Mutations in a minibinder against a gammaproteobacterial replication initiation protein

The target is a replication initiation protein from Gammaproteobacteria.

Target sequence: MQPYLVHLNQRFTTYELKRIADLTSTHSIRLFELLQQFRSTGFYRVSVAEFRELLELGPSYERYSNLKLKVIDPAIAELREKSGLLVELKTEKKGRAINRLTFTFRDDDQMK

Starting minibinder: MSEEEREARALLREIQGLISGFLEKARSAYEAFARRIADPARRERFRRLSRRLNASVARQWGRLHARLARALLGQ

Modelled complex:
Amino acid sequence: MQPYLVHLNQRFTTYELKRIADLTSTHSIRLFELLQQFRSTGFYRVSVAEFRELLELGPSYERYSNLKLKVIDPAIAELREKSGLLVELKTEKKGRAINRLTFTFRDDDQMK
Amino acid sequence: MSEEEREARALLREIQGLISGFLEKARSAYEAFARRIADPARRERFRRLSRRLNASVARQWGRLHARLARALLGQ
């Protein structure tokens, strides 16, 4: 287990720790941690502004296209591939800008 | 899934929606006020502080949501 994960939710089960052990991207680990707080519903809605703050992103991801291409899409792909978490994202606009993110997610039953 | 378990999940999703809506409404109010600040440096400082406040609330809610789900569902 990577050392920086020791400061995450100390209530993670052994199963959850095994699921993140192979993750290589900090963005993937942070997205996993964020979504697992809502595992009971498999549903998480958040504004883009809060999402950036929660993932501690720098200014290079201010444009949504960069955020999606360099953070969100790679993280979702890694979670599916290495953690068995199937994540779908829907977006909503306010005016002309994407403002809200809705994540739905579930465990991949075939990864048991 | 028991009826109690189903009701607990519905409650958790309902509360998550309420918190998300609160944060969105708070952001709109902060921005409306920010636009009345004449000094650009003070306006940007206010926007930065309001973003941090909203993020702090969102972070604490995520922690509380997980604890509440544990209490209700035995996670």

All structures and binding effects described here are computed predictions rather than measurements.

Step 1. In the L12K+R59D+A69G variant, predicted recognition of the target is much poorer. Originally, binder Arg59 rests against target Leu54, while binder Leu12 and Ala69 graze target Ser40. The variant has no reliable bound arrangement. A short, charged aspartate may cover leucine poorly, and glycine may loosen the second helix, but their effects cannot be separated.

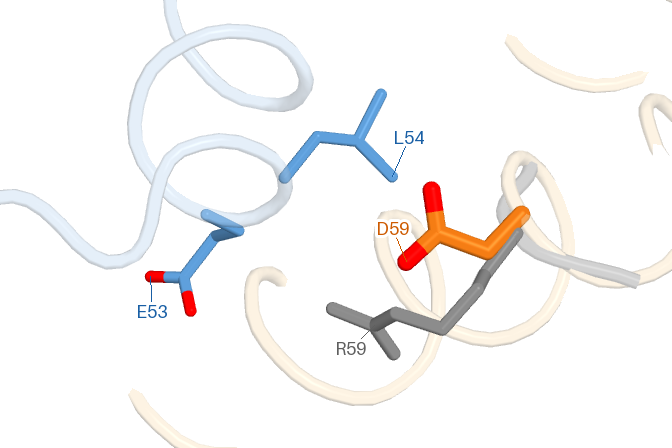
R59D overlaid on the earlier pose near target Glu53 and Leu54, with the old side chain gray, the new one orange and target residues blue. Throughout, dashed lines are the polar contacts of just the one model drawn; the description keeps to bonds found in a majority of the models.

Step 2. G17D+S56A improves predicted binding, and both mutations are kept. Binder Asp17 brushes target Phe43, where glycine made no lasting contact, while position 56 stays clear of the target. Binder Gln16 gains a hydrogen bond to target Thr41, but binder His65 loses one to the backbone of target Gln37. These contacts do not clearly explain the gain; both replacements may stabilize their helices.

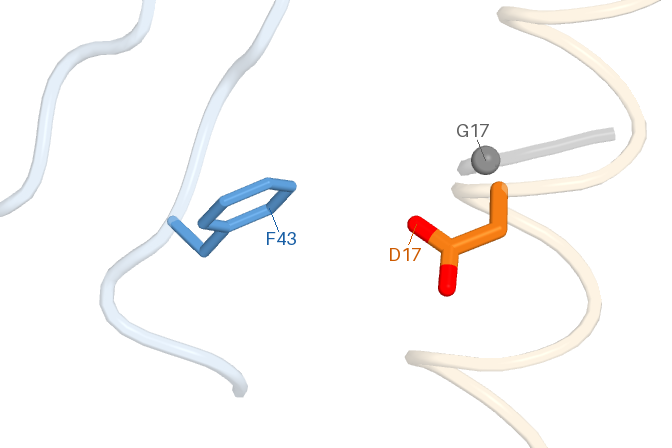
G17D beside target Phe43.

Step 3. With Q16N+A66Q, the binder is predicted to hold the target about as firmly as the best design so far, which stays in place. Binder Gln16 hydrogen-bonds to target Thr41 and the Phe43 backbone, whereas the shorter Asn16 bonds to the backbone of target Arg45. Binder Gln66 lies against target Gln37, as alanine did. The exchanged contacts appear roughly equivalent.

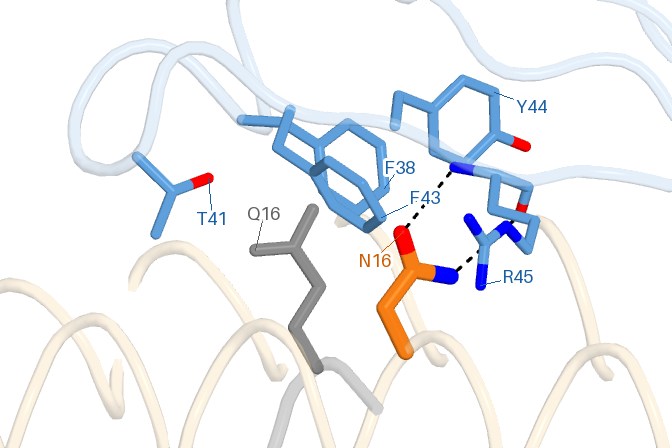
Q16N among target Phe38, Thr41, Phe43 and Arg45.

Step 4. The prediction for A69L is a large loss of binding. Binder Ala69, late in the second helix, only skims target Ser40, and with leucine the binder cannot be placed confidently. There may be too little room for a bulky, branched side chain, and alanine stays.

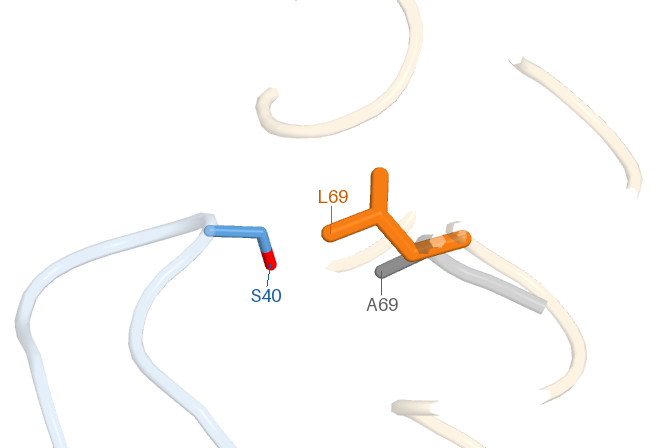
A69L overlaid on the earlier pose beside target Ser40.

Step 5. The R51I+H65W+Q75S form is predicted to grip the target less tightly and is set aside. Binder Ile51 touches target Ala49 and Glu53 but cannot reproduce arginine's salt bridge to Glu53. Binder Trp65 meets target Phe38 as histidine did, while shortening the terminal Gln75 removes a contact with target Ser40. The lost charge pair is a plausible cause, though it is not tested alone.

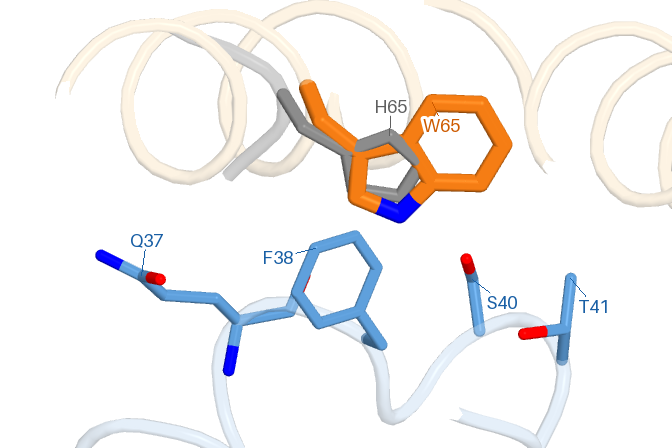
H65W near target Gln37, Phe38, Ser40 and Thr41.

Step 6. For Q16N+W61F+A66Q, the prediction is tighter binding, and all three mutations are carried forward. Binder Asn16 again bonds to the backbone of target Arg45, and binder Gln66 meets target Gln37. Phe61, in the binder's second helix, contacts target Phe38 as tryptophan did. Only W61F distinguishes this variant from that of step 3, so it accounts for the gain, at least alongside the other two. The smaller ring may let the helices settle better, consistent with a new salt bridge between binder Asp17 and target Arg100.

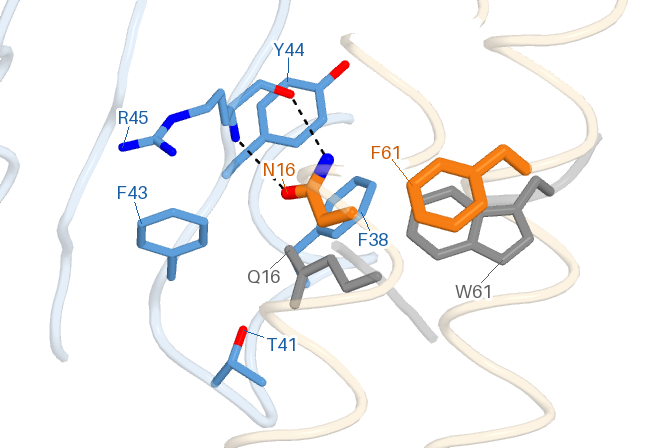
Q16N+W61F near target Phe38, Phe43 and Arg45.

Step 7. In the E24M+A55M variant, modelled recognition is far poorer. Methionine removes binder Glu24's salt bridge to target Lys94 and hydrogen bond to target Asn99, and adds bulk where binder Ala55 meets target Glu53. No dependable complex emerges. Either mutation could be responsible, and neither is kept.

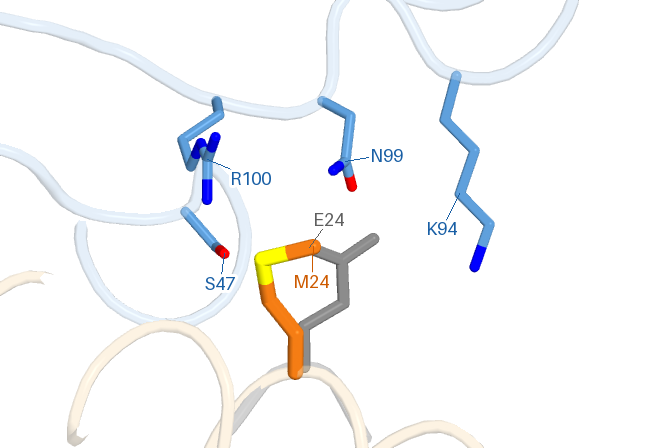
E24M overlaid on the earlier pose near target Ser47, Lys94, Asn99 and Arg100.

Step 8. A58W greatly weakens predicted binding and is discarded. Binder Ala58 sits against target Leu54, while tryptophan also reaches target Phe38, Tyr44, Val46 and Glu50. Meanwhile, binder Asn16 and Leu23 lose their packing against target Arg45 and Glu50, respectively, and binder Asp17 loses its bridge to target Arg100. The large ring probably props the first helix away, so added local contact costs fit elsewhere.

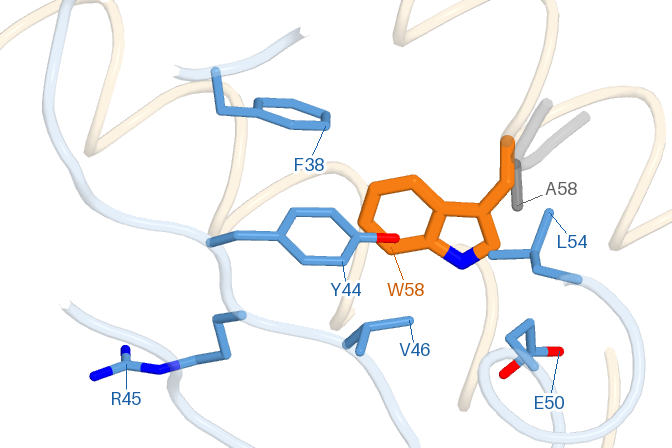
A58W among target Phe38, Tyr44, Val46, Glu50 and Leu54.

Step 9. With R9Q+L12F+R51E, the binder is expected to hold the target far less firmly. Beforehand, binder Arg9 bonds to the backbone of target Ser40, Leu12 leans on target Thr41, and Arg51 pairs with target Glu53. The variant finds no convincing placement and is dropped. Glutamate at 51 would turn attraction into repulsion, an explanation consistent with step 5, although the other mutations may contribute.

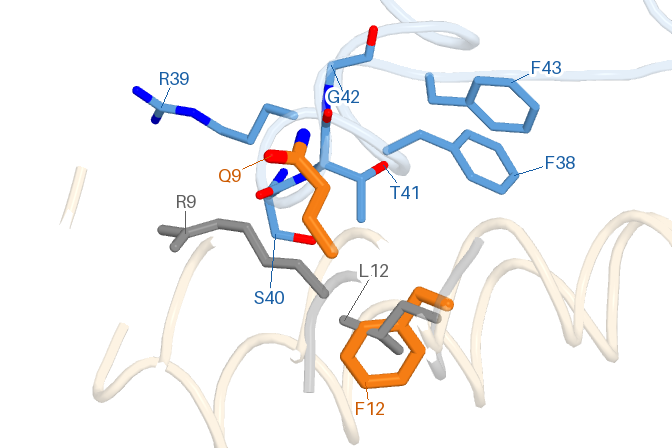
R9Q+L12F overlaid on the earlier pose near target Ser40, Thr41 and Phe43.

Step 10. The computed outcome for N16W+L73Y is a large loss, so neither mutation is retained. Binder Asn16 fits against target Arg45 and bonds to its backbone, while binder Leu73 lightly touches target Ser40. With aromatic rings at both positions, the binding geometry becomes uncertain. Tryptophan may be too large to replace an amide so close to the target strand.

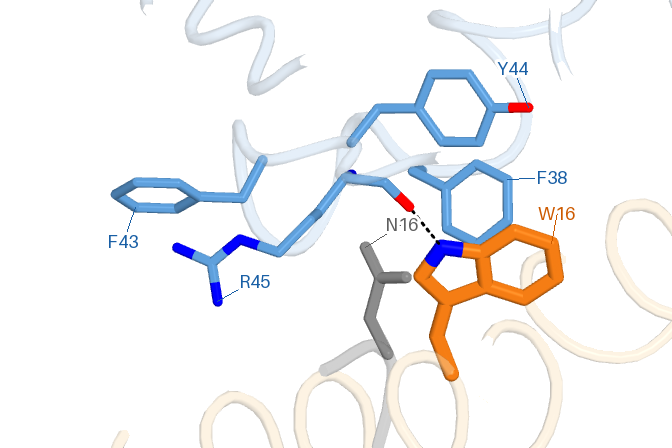
N16W near target Phe38, Phe43, Tyr44 and Arg45.

Step 11. The D17P form is predicted to grip the target much less tightly. Binder Asp17 forms salt bridges with target Arg45 and Arg100, whereas the proline variant yields no trustworthy complex. Proline removes the charge and, lacking a backbone amide hydrogen, probably disrupts the first helix as well. Aspartate stays.

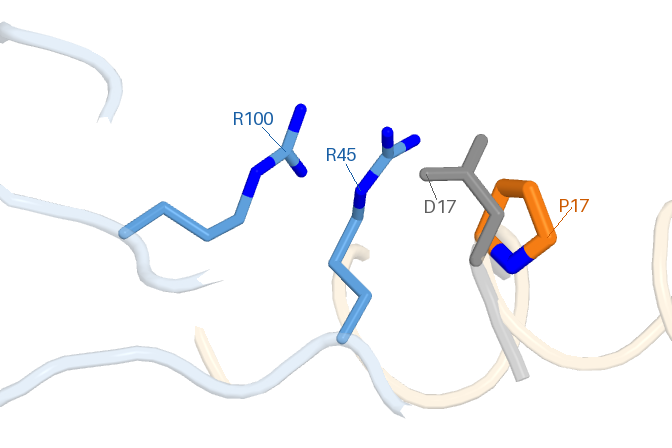
D17P overlaid on the earlier pose beside target Arg45 and Arg100.

Step 12. For S20V, modelled binding is tighter, making this the best design so far. Binder Ser20 contacts target Arg45, and valine extends that contact to target Arg100. Its methyl groups probably suit the hydrocarbon stems of these arginines, which offer nonpolar surface despite their charged tips. Binder Ala58 also gains contact with target Glu50, although Asp17 gives up its bridge to target Arg100.

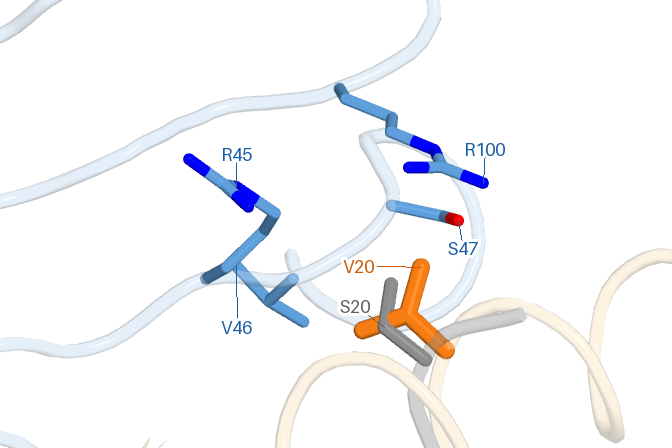
S20V among target Arg45, Val46, Ser47 and Arg100.

Step 13. In the D17E+F61Y variant, predicted recognition is essentially unchanged, and the pair is not adopted. Binder Glu17 bridges both target Arg45 and Arg100, where aspartate now reaches only Arg45. Binder Tyr61 preserves the ring contact with target Phe38. Both conservative mutations seem tolerated, though opposing effects could cancel.

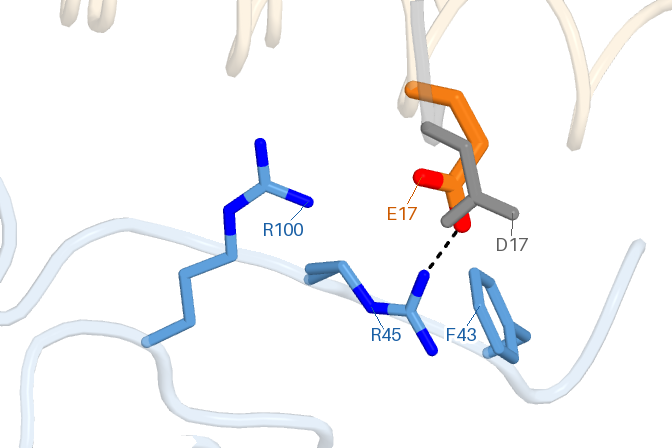
D17E near target Phe43, Arg45 and Arg100.

Step 14. A58L+R63H weakens computed binding and is not kept. Binder Leu58 touches target Glu50 and Leu54, just as alanine does, and binder His63 hydrogen-bonds to target Gln37, which arginine hardly reaches. The contacts do not explain the loss, but crowding at position 58 would agree with step 8.

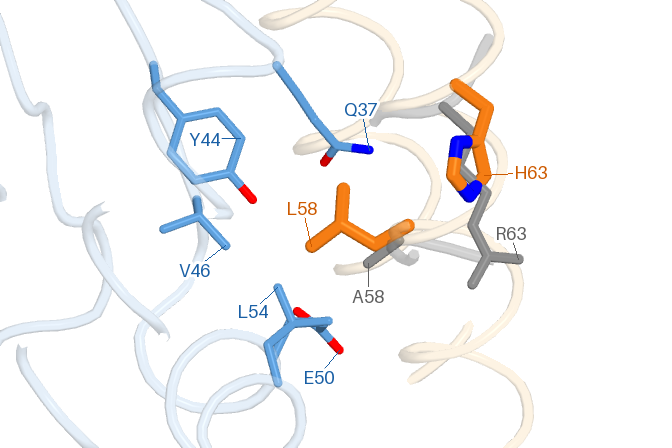
A58L+R63H near target Gln37, Glu50 and Leu54.

Step 15. With N16K+G62R, the predicted hold on the target is far weaker. Binder Gly62 just meets target Gln37 and Phe38, where arginine may not fit. Lysine at 16 replaces the backbone-bonding amide with a positive charge beside target Arg45. Either could explain why no well-defined complex results, and both are dropped.

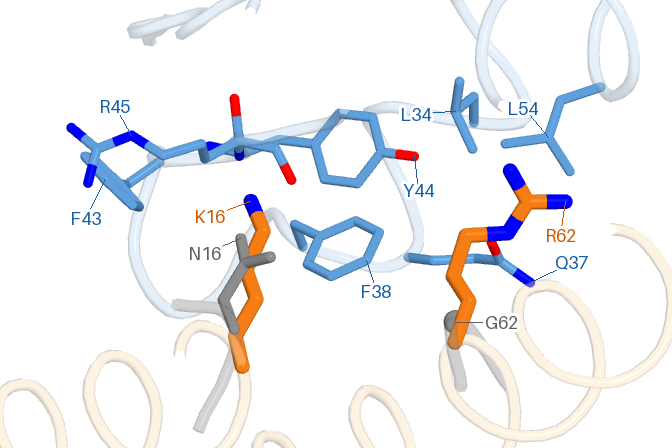
N16K+G62R overlaid on the earlier pose near target Gln37, Phe38 and Arg45.

Step 16. The prediction for E24R+R27S is a large loss of binding. Binder Glu24 hydrogen-bonds to target Ser47 and pairs with target Arg100, while binder Arg27 lies against target Ala49 and pairs with target Glu50. Reversing one charge and removing the other presumably spoils this complementarity. The variant cannot be positioned reliably and is set aside.

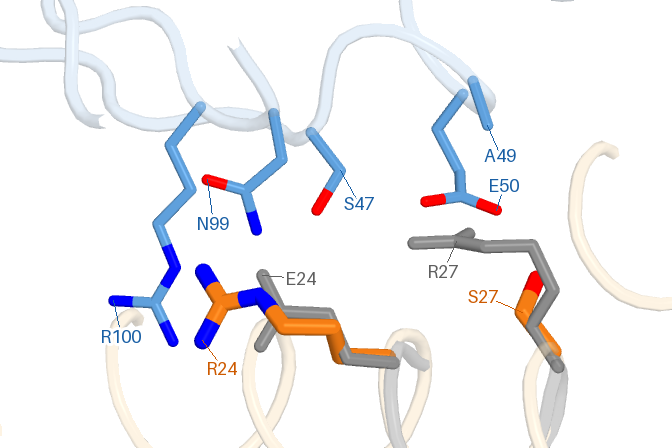
E24R+R27S overlaid on the earlier pose near target Ser47, Ala49, Glu50 and Arg100.

Step 17. The L12I form is expected to grip the target less tightly, so leucine remains. Both binder side chains rest on target Thr41, leaving the loss unexplained by contacts. Isoleucine branches nearer the backbone and may suit this spot in the first helix less well.

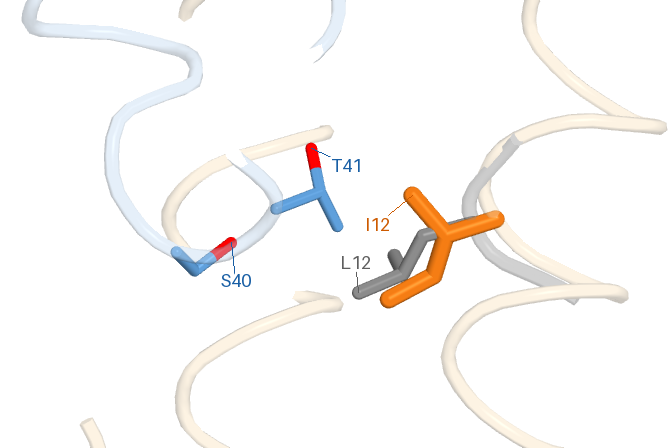
L12I beside target Ser40 and Thr41.

The best design overall comes from step 12 and carries Q16N+G17D+S20V+S56A+W61F+A66Q. Its interface is confidently modelled, and its predicted binding is far better than that of the starting design.

Final sequence: MSEEEREARALLREINDLIVGFLEKARSAYEAFARRIADPARRERFRRLSRRLNAAVARQFGRLHQRLARALLGQ

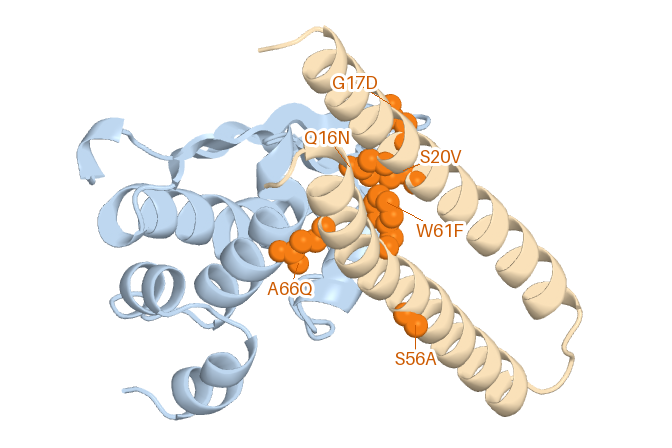
The final complex, with the target pale blue, the binder pale orange and side chains that differ from the start as orange spheres.

On the binder's first helix, the predictions favor a short amide at 16 to bond with the backbone of target Arg45, and valine at 20 against target Arg45 and Arg100, with acids at 17 and 24 to meet those arginines' charges. The favored design also retains binder Arg9 and Leu12 by target Ser40 and Thr41, and binder Arg27 opposite target Glu50.

On the second helix, they favor a single aromatic ring at 61 against target Phe38, alanine at 58 against target Glu50 and Leu54, and arginine at 51 opposite target Glu53. Single mutations argue against bulk at binder positions 58 and 69, proline at 17 and isoleucine at 12. Combined mutations suggest, less directly, keeping binder positions 55 and 62 small, avoiding large or positive residues at 16, and preserving the charges at 24, 27 and 51.